The starting design was a nanobody, a single antibody domain that grips its target mainly through three loops, CDR1 to CDR3. Its target was the RNA polymerase sigma-70 region 2 domain-containing protein from Ruminococcus gnavus. Structures and binding effects alike were computed; nothing here was measured in a laboratory.

Target sequence: MMSKDTDDIKLIKKAIRGNSTAYGYLIEKHRTYLYKMAFLYTKNEQDALDVVGDTVLKGYLQIKTRLCFRHGLHEC

Starting nanobody: QVQLQESGGGLVQPGGSLRLSCAASGDIRSILFTGWYRQSPGKQRELVATIFSGGSTRHVYSVKGRFTISRENAKNAWYLQMNSLKPEDTGVYYCHAFSFLSDNSWGQGTQVTVSS

Numbering runs sequentially along each chain. In the starting model, the binder's L32 and F33 (CDR1) and F52 (CDR2) lay against a helical patch of the target around G53, V56 and L57. The backbones of G54, G55 and S56 (CDR2) hydrogen-bonded to the target's D50, and S56 added a side-chain hydrogen bond. In CDR3, H96 and F98 met the target's Y60, F100 lay against I27, E28 and R31, and D103 and N104 hydrogen-bonded to T21 and S20.

## Round 1: R58, L101 and D103

The replacements were R58→N in CDR2, with L101→I and D103→A in CDR3. Predicted affinity fell sharply, and the starting design remained the running best. R58 had made only slight contact with the target's D54, L101 had rested on E28, and D103 had hydrogen-bonded to T21. The variant's modelled placement was too uncertain to show new contacts. Alanine cannot replace aspartate's side-chain hydrogen bond, which may have contributed.

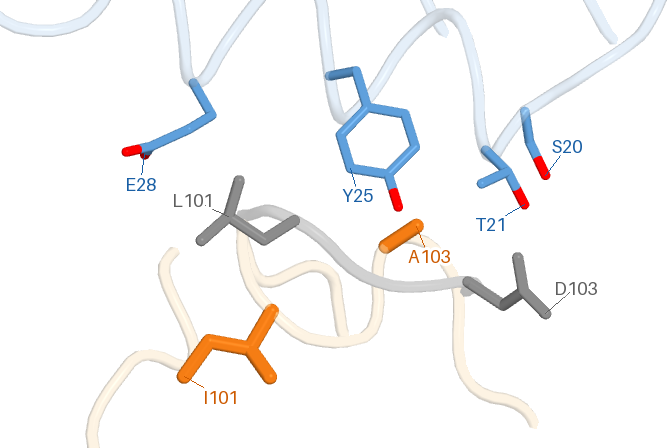
D103→A and L101→I laid onto the earlier pose, with old side chains gray, new ones orange and the target's S20, T21, Y25 and E28 blue. Each close-up shows one of several predicted models, with close polar atoms joined by dashes; the description keeps to bonds found in a majority of the models.

## Round 2: F33 and G54

F33→M in CDR1 was paired with G54→R in CDR2. The modelled interaction became much weaker, so the pair was dropped. F33 had covered the target's G53, V56 and L57, while G54's backbone had hydrogen-bonded to D50. Neither contact could be traced reliably in the variant. Arginine is far bulkier than glycine, so crowding beside D50 is a plausible cause.

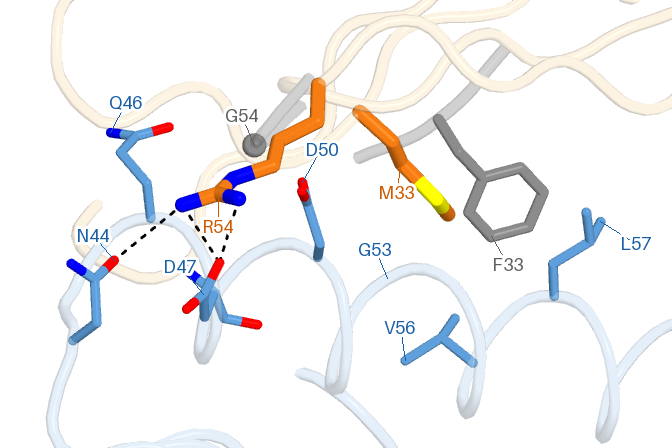
G54→R and F33→M near the target's N44, Q46, D47, D50, G53, V56 and L57.

## Round 3: F100 and S102

Two CDR3 residues changed: F100→W and S102→G. The modelled interaction grew stronger, and this variant became the running best. F100 had touched the target's I27, E28 and R31; W100 touched I27, R31 and V52. S102 had no steady partner, and G102 only grazed S20 and G24. The gain came despite losing D103's hydrogen bond to T21. Tryptophan's larger aromatic surface may have helped, though the two changes were not separated.

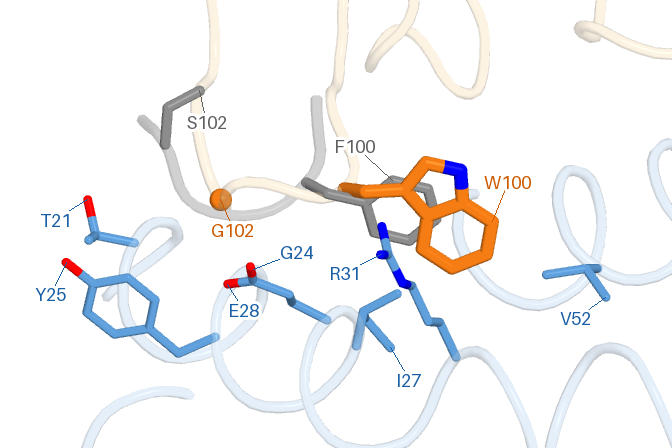
F100→W and S102→G near the target's T21, G24, Y25, I27, E28, R31 and V52.

## Round 4: F33, T50 and S56

This round combined F33→L in CDR1 with T50→Y and S56→G in CDR2. Predicted affinity fell, and the running best stood. L33 kept L57 but lost F33's contacts with the target's G53 and V56. Y50 still met L57, as T50 had. G56 kept its backbone hydrogen bond to D50 but lost the one made by serine's side chain. Leucine's smaller, non-aromatic side chain probably covered the patch less well.

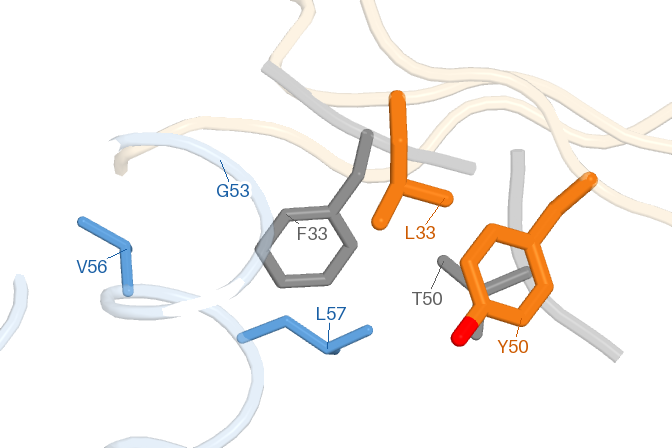
F33→L and T50→Y near the target's G53, V56 and L57.

## Round 5: F33 and F98

F33→Y in CDR1 joined F98→E in CDR3. The result was a large predicted loss of affinity, and neither change was kept. F33 had covered the target's G53, V56 and L57, and F98 had sat among Y23, V56 and Y60. The new model gave no dependable position for either replacement. Glutamate's charge probably suited that largely aromatic setting poorly.

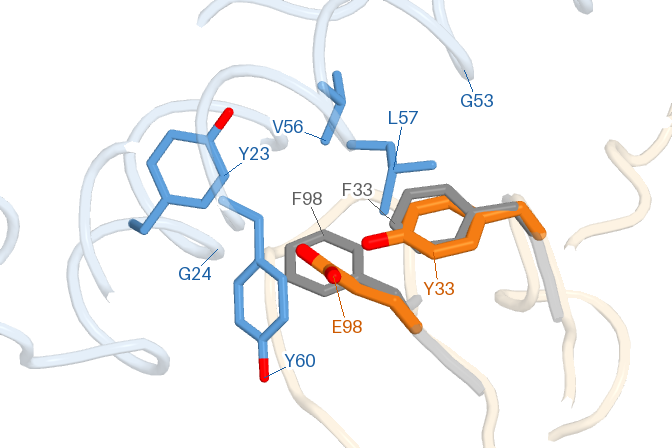
F98→E and F33→Y laid onto the earlier pose, near the target's Y23, G24, G53, V56, L57 and Y60.

## Round 6: G55, W100 and L101

The replacements were G55→R in CDR2, plus W100→Y and L101→Q in CDR3. Modelled binding weakened greatly, leaving the running best in place. G55's backbone had hydrogen-bonded to the target's D50, W100 had covered I27, R31 and V52, and L101 had only brushed E28. None of these contacts could be confirmed afterward. As with G54→R, a long side chain in place of glycine may have caused crowding.

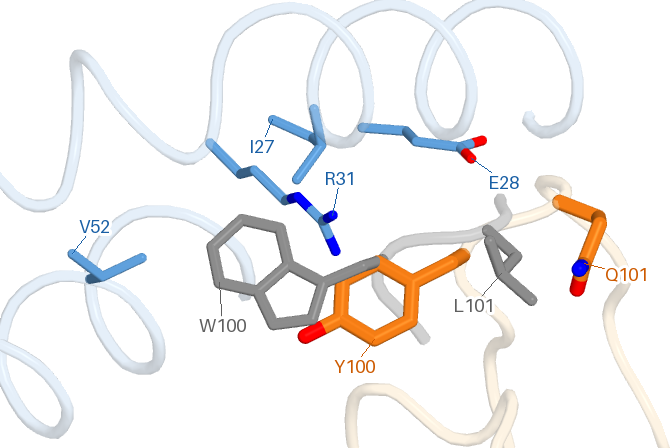
W100→Y and L101→Q near the target's I27, E28, R31 and V52.

## Round 7: F33 and W100

F33→L in CDR1 was tested with W100→F in CDR3. The modelled interaction got weaker, and both changes were set aside. L33 held the target's G53 and L57 but lost V56; F100 held R31 and V52 but lost I27. Both new side chains are smaller, which fits the thinner contact, but the round cannot say which mattered more.

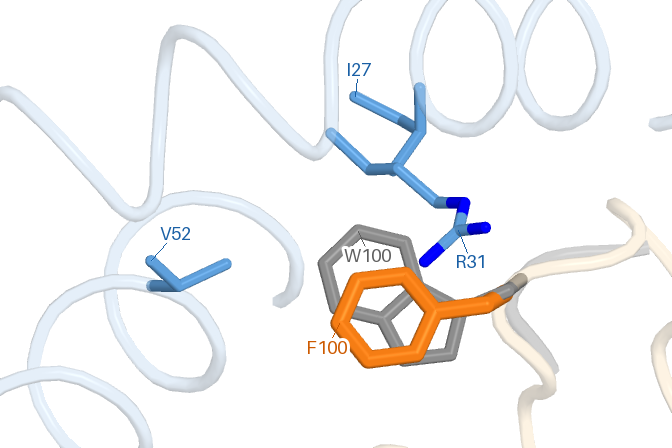
W100→F near the target's I27, R31 and V52.

## Round 8: F33 and W100

The same two positions took polar side chains: F33→Q and W100→R. Predicted affinity dropped steeply, and the running best was unchanged. F33's contacts with the target's G53, V56 and L57, and W100's with I27, R31 and V52, gave way to an unreliable placement. Arginine at 100 would bring positive charge toward the target's own R31, a likely source of repulsion.

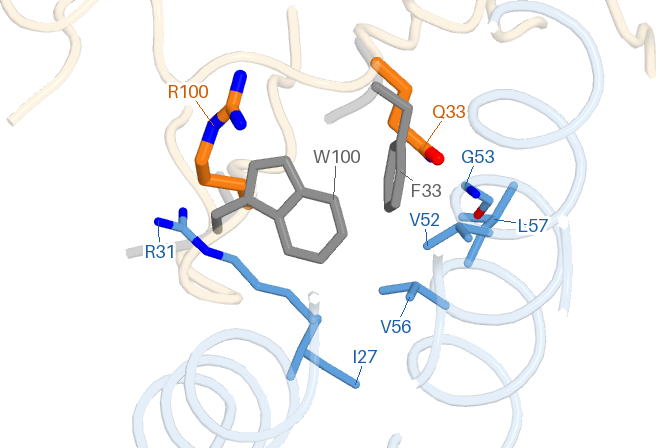
W100→R and F33→Q laid onto the earlier pose, near the target's I27, R31, V52, G53, V56 and L57.

## Round 9: G55 and R58

Both replacements were in CDR2: G55→R and R58→N. The modelled interaction was much weaker, so the running best carried on. G55's backbone had hydrogen-bonded to the target's D50, and R58 had by now formed a salt bridge with D54. No trustworthy arrangement replaced them. Asparagine is uncharged and cannot form that salt bridge, a probable part of the loss.

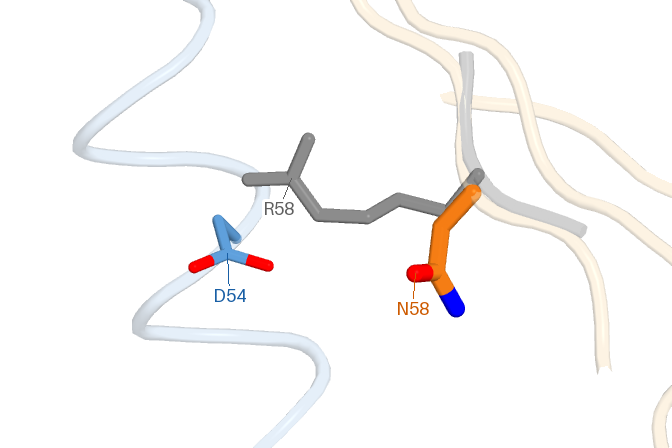
R58→N laid onto the earlier pose, near the target's D54.

## Round 10: L32 and F52

L32→Y in CDR1 accompanied F52→H in CDR2. Predicted affinity fell heavily, and the pair was not carried forward. L32 had rested on the target's G53 and V56, and F52 had spanned D50, G53, D54 and L57. The variant's own contacts could not be read with confidence. Histidine is more polar than phenylalanine and may have suited the apolar part of this surface less well.

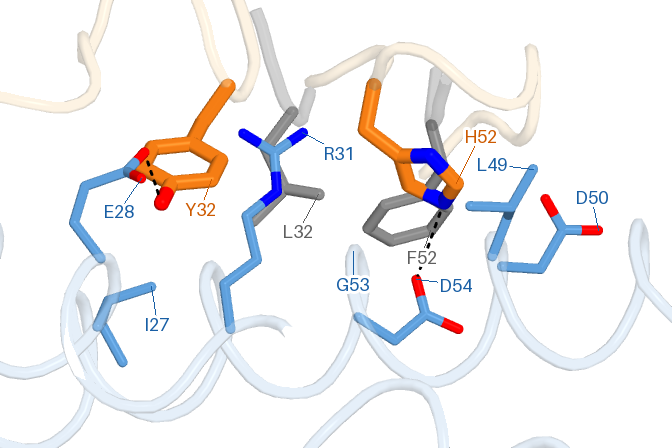
F52→H and L32→Y near the target's I27, E28, R31, L49, D50, G53 and D54.

## Round 11: L101 and N104

In CDR3, L101→P was combined with N104→D. Predicted affinity was essentially unchanged, so the running best was kept. P101 lay more firmly against the target's E28 than L101 had. D104 retained N104's hydrogen bond and packing with Y60, and H96 gained a hydrogen bond to Y60. These added contacts do not explain why there was no overall gain.

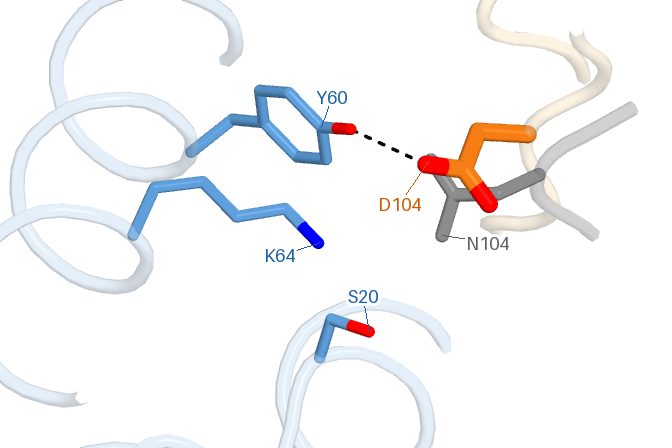
N104→D near the target's S20, Y60 and K64.

## Round 12: F52 and F98

F52→W in CDR2 was joined by F98→I in CDR3. The modelled interaction weakened markedly, and the running best held. F52 had covered the target's D50, G53, D54 and L57; F98 had touched Y23, V56 and Y60. Neither new side chain could be placed dependably. Isoleucine has no aromatic ring to offer the two tyrosines, one possible reason.

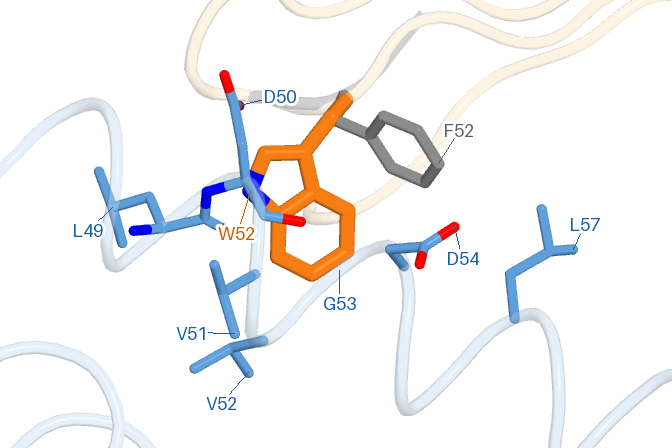
F52→W laid onto the earlier pose, near the target's L49, D50, V51, V52, G53, D54 and L57.

## Round 13: F33, R58 and W100

F33→Q in CDR1, R58→L in CDR2 and W100→R in CDR3 were tried together. Predicted affinity again fell by a large margin, and none was kept. At stake were F33's cover of the target's G53, V56 and L57, R58's salt bridge with D54, and W100's contacts with I27, R31 and V52. All became uncertain. Leucine cannot form a salt bridge, but F33→Q and W100→R had already failed together without it.

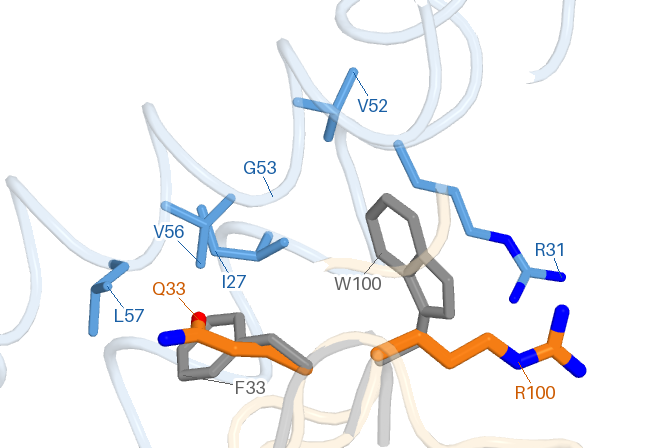
W100→R and F33→Q laid onto the earlier pose, near the target's I27, R31, V52, G53, V56 and L57.

## Round 14: W100, L101 and G102

Three neighbors in CDR3 changed: W100→F, L101→P and G102→S. Modelled binding became weaker, and the running best stayed. F100 touched the target's I27, E28 and R31 but lost V52. P101 moved from E28 to Y25, and S102 gained T21, G24 and Y25. More contact at 102 did not rescue the design; phenylalanine's smaller aromatic surface may be part of the reason.

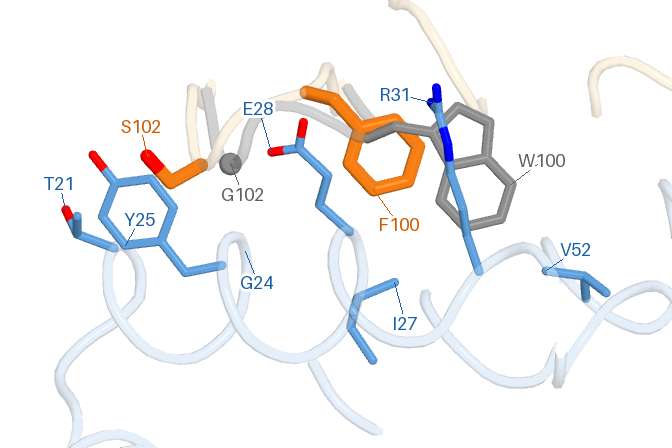
W100→F and G102→S near the target's T21, G24, Y25, I27, E28, R31 and V52.

## Round 15: S56 and N104

S56→G in CDR2 was paired with N104→D in CDR3. Predicted affinity rose, and the pair entered the running best. G56 kept the backbone hydrogen bond to the target's D50 while losing serine's side-chain contacts. D104 kept its hydrogen bond to Y60, touched S20 and formed a salt bridge with K64. That pairing of opposite charges may have helped, though S56→G could also have contributed.

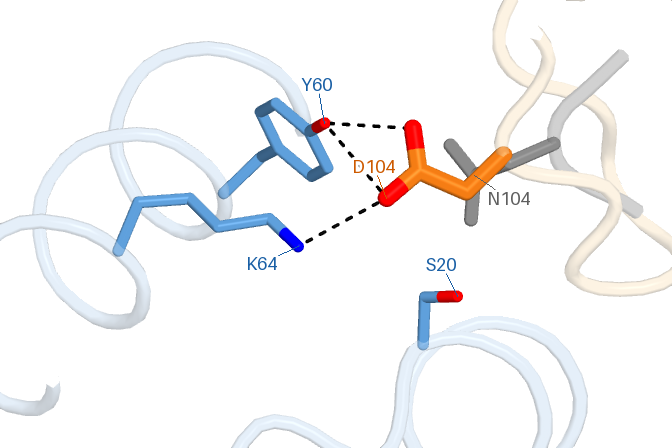
N104→D near the target's S20, Y60 and K64.

## Round 16: H96 and G102

H96→K and G102→A were both in CDR3. The modelled interaction became far weaker, so the running best was retained. K96 still lay against the target's Y60 but lost histidine's hydrogen bond. A102 touched Y25, while contacts from L32 to G53, Y37 to L61 and D104 to Y60 disappeared. Replacing aromatic histidine with flexible, charged lysine probably suited Y60 less well.

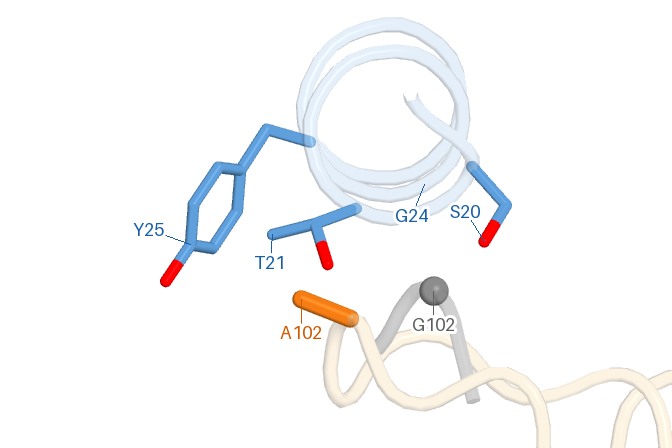
G102→A near the target's S20, T21, G24 and Y25.

## Round 17: G56, F98 and W100

The changes were G56→I in CDR2, with F98→K and W100→L in CDR3. Predicted affinity collapsed, and all three were discarded. G56's backbone had bonded to the target's D50, F98 had met Y23, V56 and Y60, and W100 had met I27, R31 and V52. No reliable pose remained. Lysine's charge, like glutamate's in round 5, was probably a poor match for the surroundings of F98.

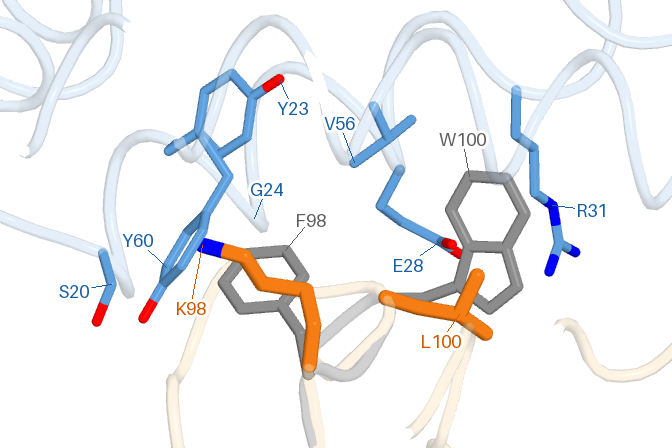
W100→L and F98→K laid onto the earlier pose, near the target's S20, Y23, G24, E28, R31, V56 and Y60.

## Round 18: T34, F98 and L101

T34→V in CDR1 came with F98→W and L101→P in CDR3. The modelled interaction strengthened, and the variant became the running best. Position 34 had no steady target contact before or after. W98 kept the target's V56 and Y60 and exchanged Y23 for I27; P101 settled on E28. D104 lost its contact with S20 and its salt bridge with K64. Tryptophan's broad aromatic surface may have outweighed this, but the three changes were not separated.

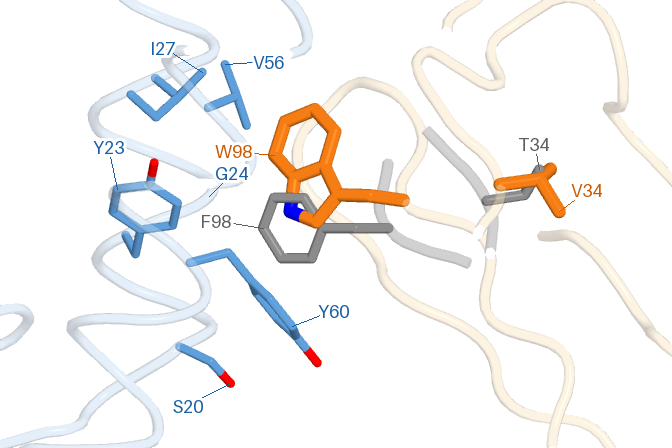
F98→W and T34→V near the target's S20, Y23, G24, I27, V56 and Y60.

## Round 19: R58, W98 and W100

R58→I in CDR2 was combined with W98→F and W100→R in CDR3. Predicted affinity fell drastically, and the running best survived. R58 had paired with the target's D54, despite lying near the like-charged K58. W98 had covered I27, V56 and Y60, and W100 had covered I27, E28 and R31. Their replacements had no dependable placement. Arginine at 100 again risked repulsion from R31.

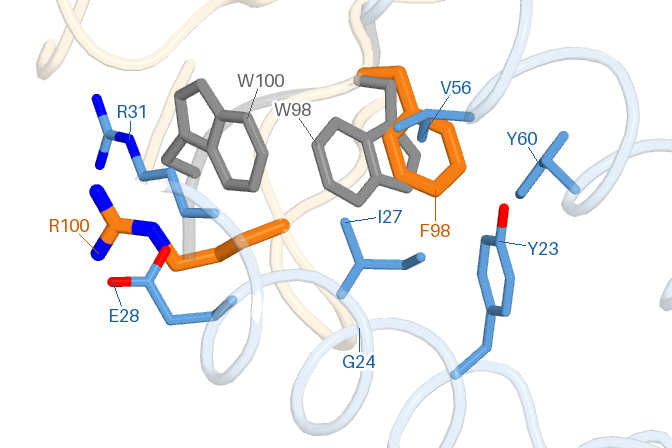
W98→F and W100→R laid onto the earlier pose, near the target's Y23, G24, I27, E28, R31, V56 and Y60.

## The final design

The round 18 variant was the overall best, with a much stronger predicted interaction than the starting design and moderate confidence in its modelled interface. It carried T34→V, S56→G, F98→W, F100→W, L101→P, S102→G and N104→D.

Final nanobody: QVQLQESGGGLVQPGGSLRLSCAASGDIRSILFVGWYRQSPGKQRELVATIFSGGGTRHVYSVKGRFTISRENAKNAWYLQMNSLKPEDTGVYYCHAWSWPGDDSWGQGTQVTVSS

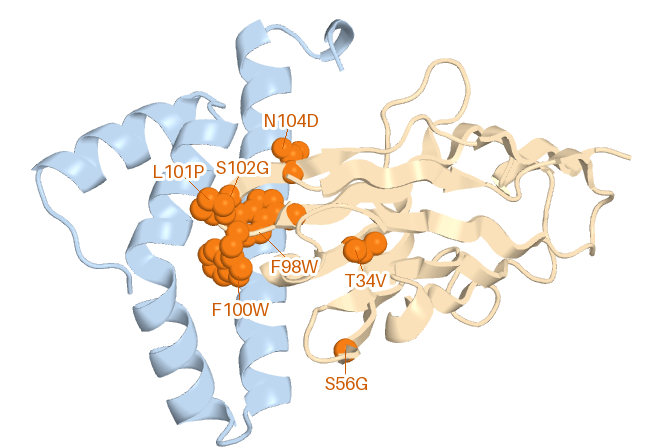
The whole final complex, with the target pale blue, the binder pale orange and the side chains that differ from the start shown as orange spheres.

## What this target wants from a binder

The predictions favor broad, apolar cover over the target's G53, V56 and L57. Phenylalanine at binder positions 33 and 52 served best; every replacement tried there lost ground, though always alongside other changes. In CDR3, they favor tryptophan at 98 and 100, facing I27, V56, Y60 and the E28–R31 stretch. Charged side chains at either position appeared only in variants that fared far worse.

Glycines at 54, 55 and 56 suit the backbone hydrogen bonds to D50. Arginine at 54 or 55, or isoleucine at 56, is best avoided. Arginine at 58 is worth keeping for its pairing with D54, since asparagine, leucine and isoleucine all appeared in failed combinations. Histidine at 96 and aspartate at 104 both suit Y60, but the salt bridge from 104 to K64 did not persist.

Some lessons remain open. Proline at 101 accompanied a neutral result, a loss and a gain, so its value seems to depend on its neighbors. Glycine at 102 was kept, but its own contribution was never isolated, and the contacts do not explain any benefit from valine at 34.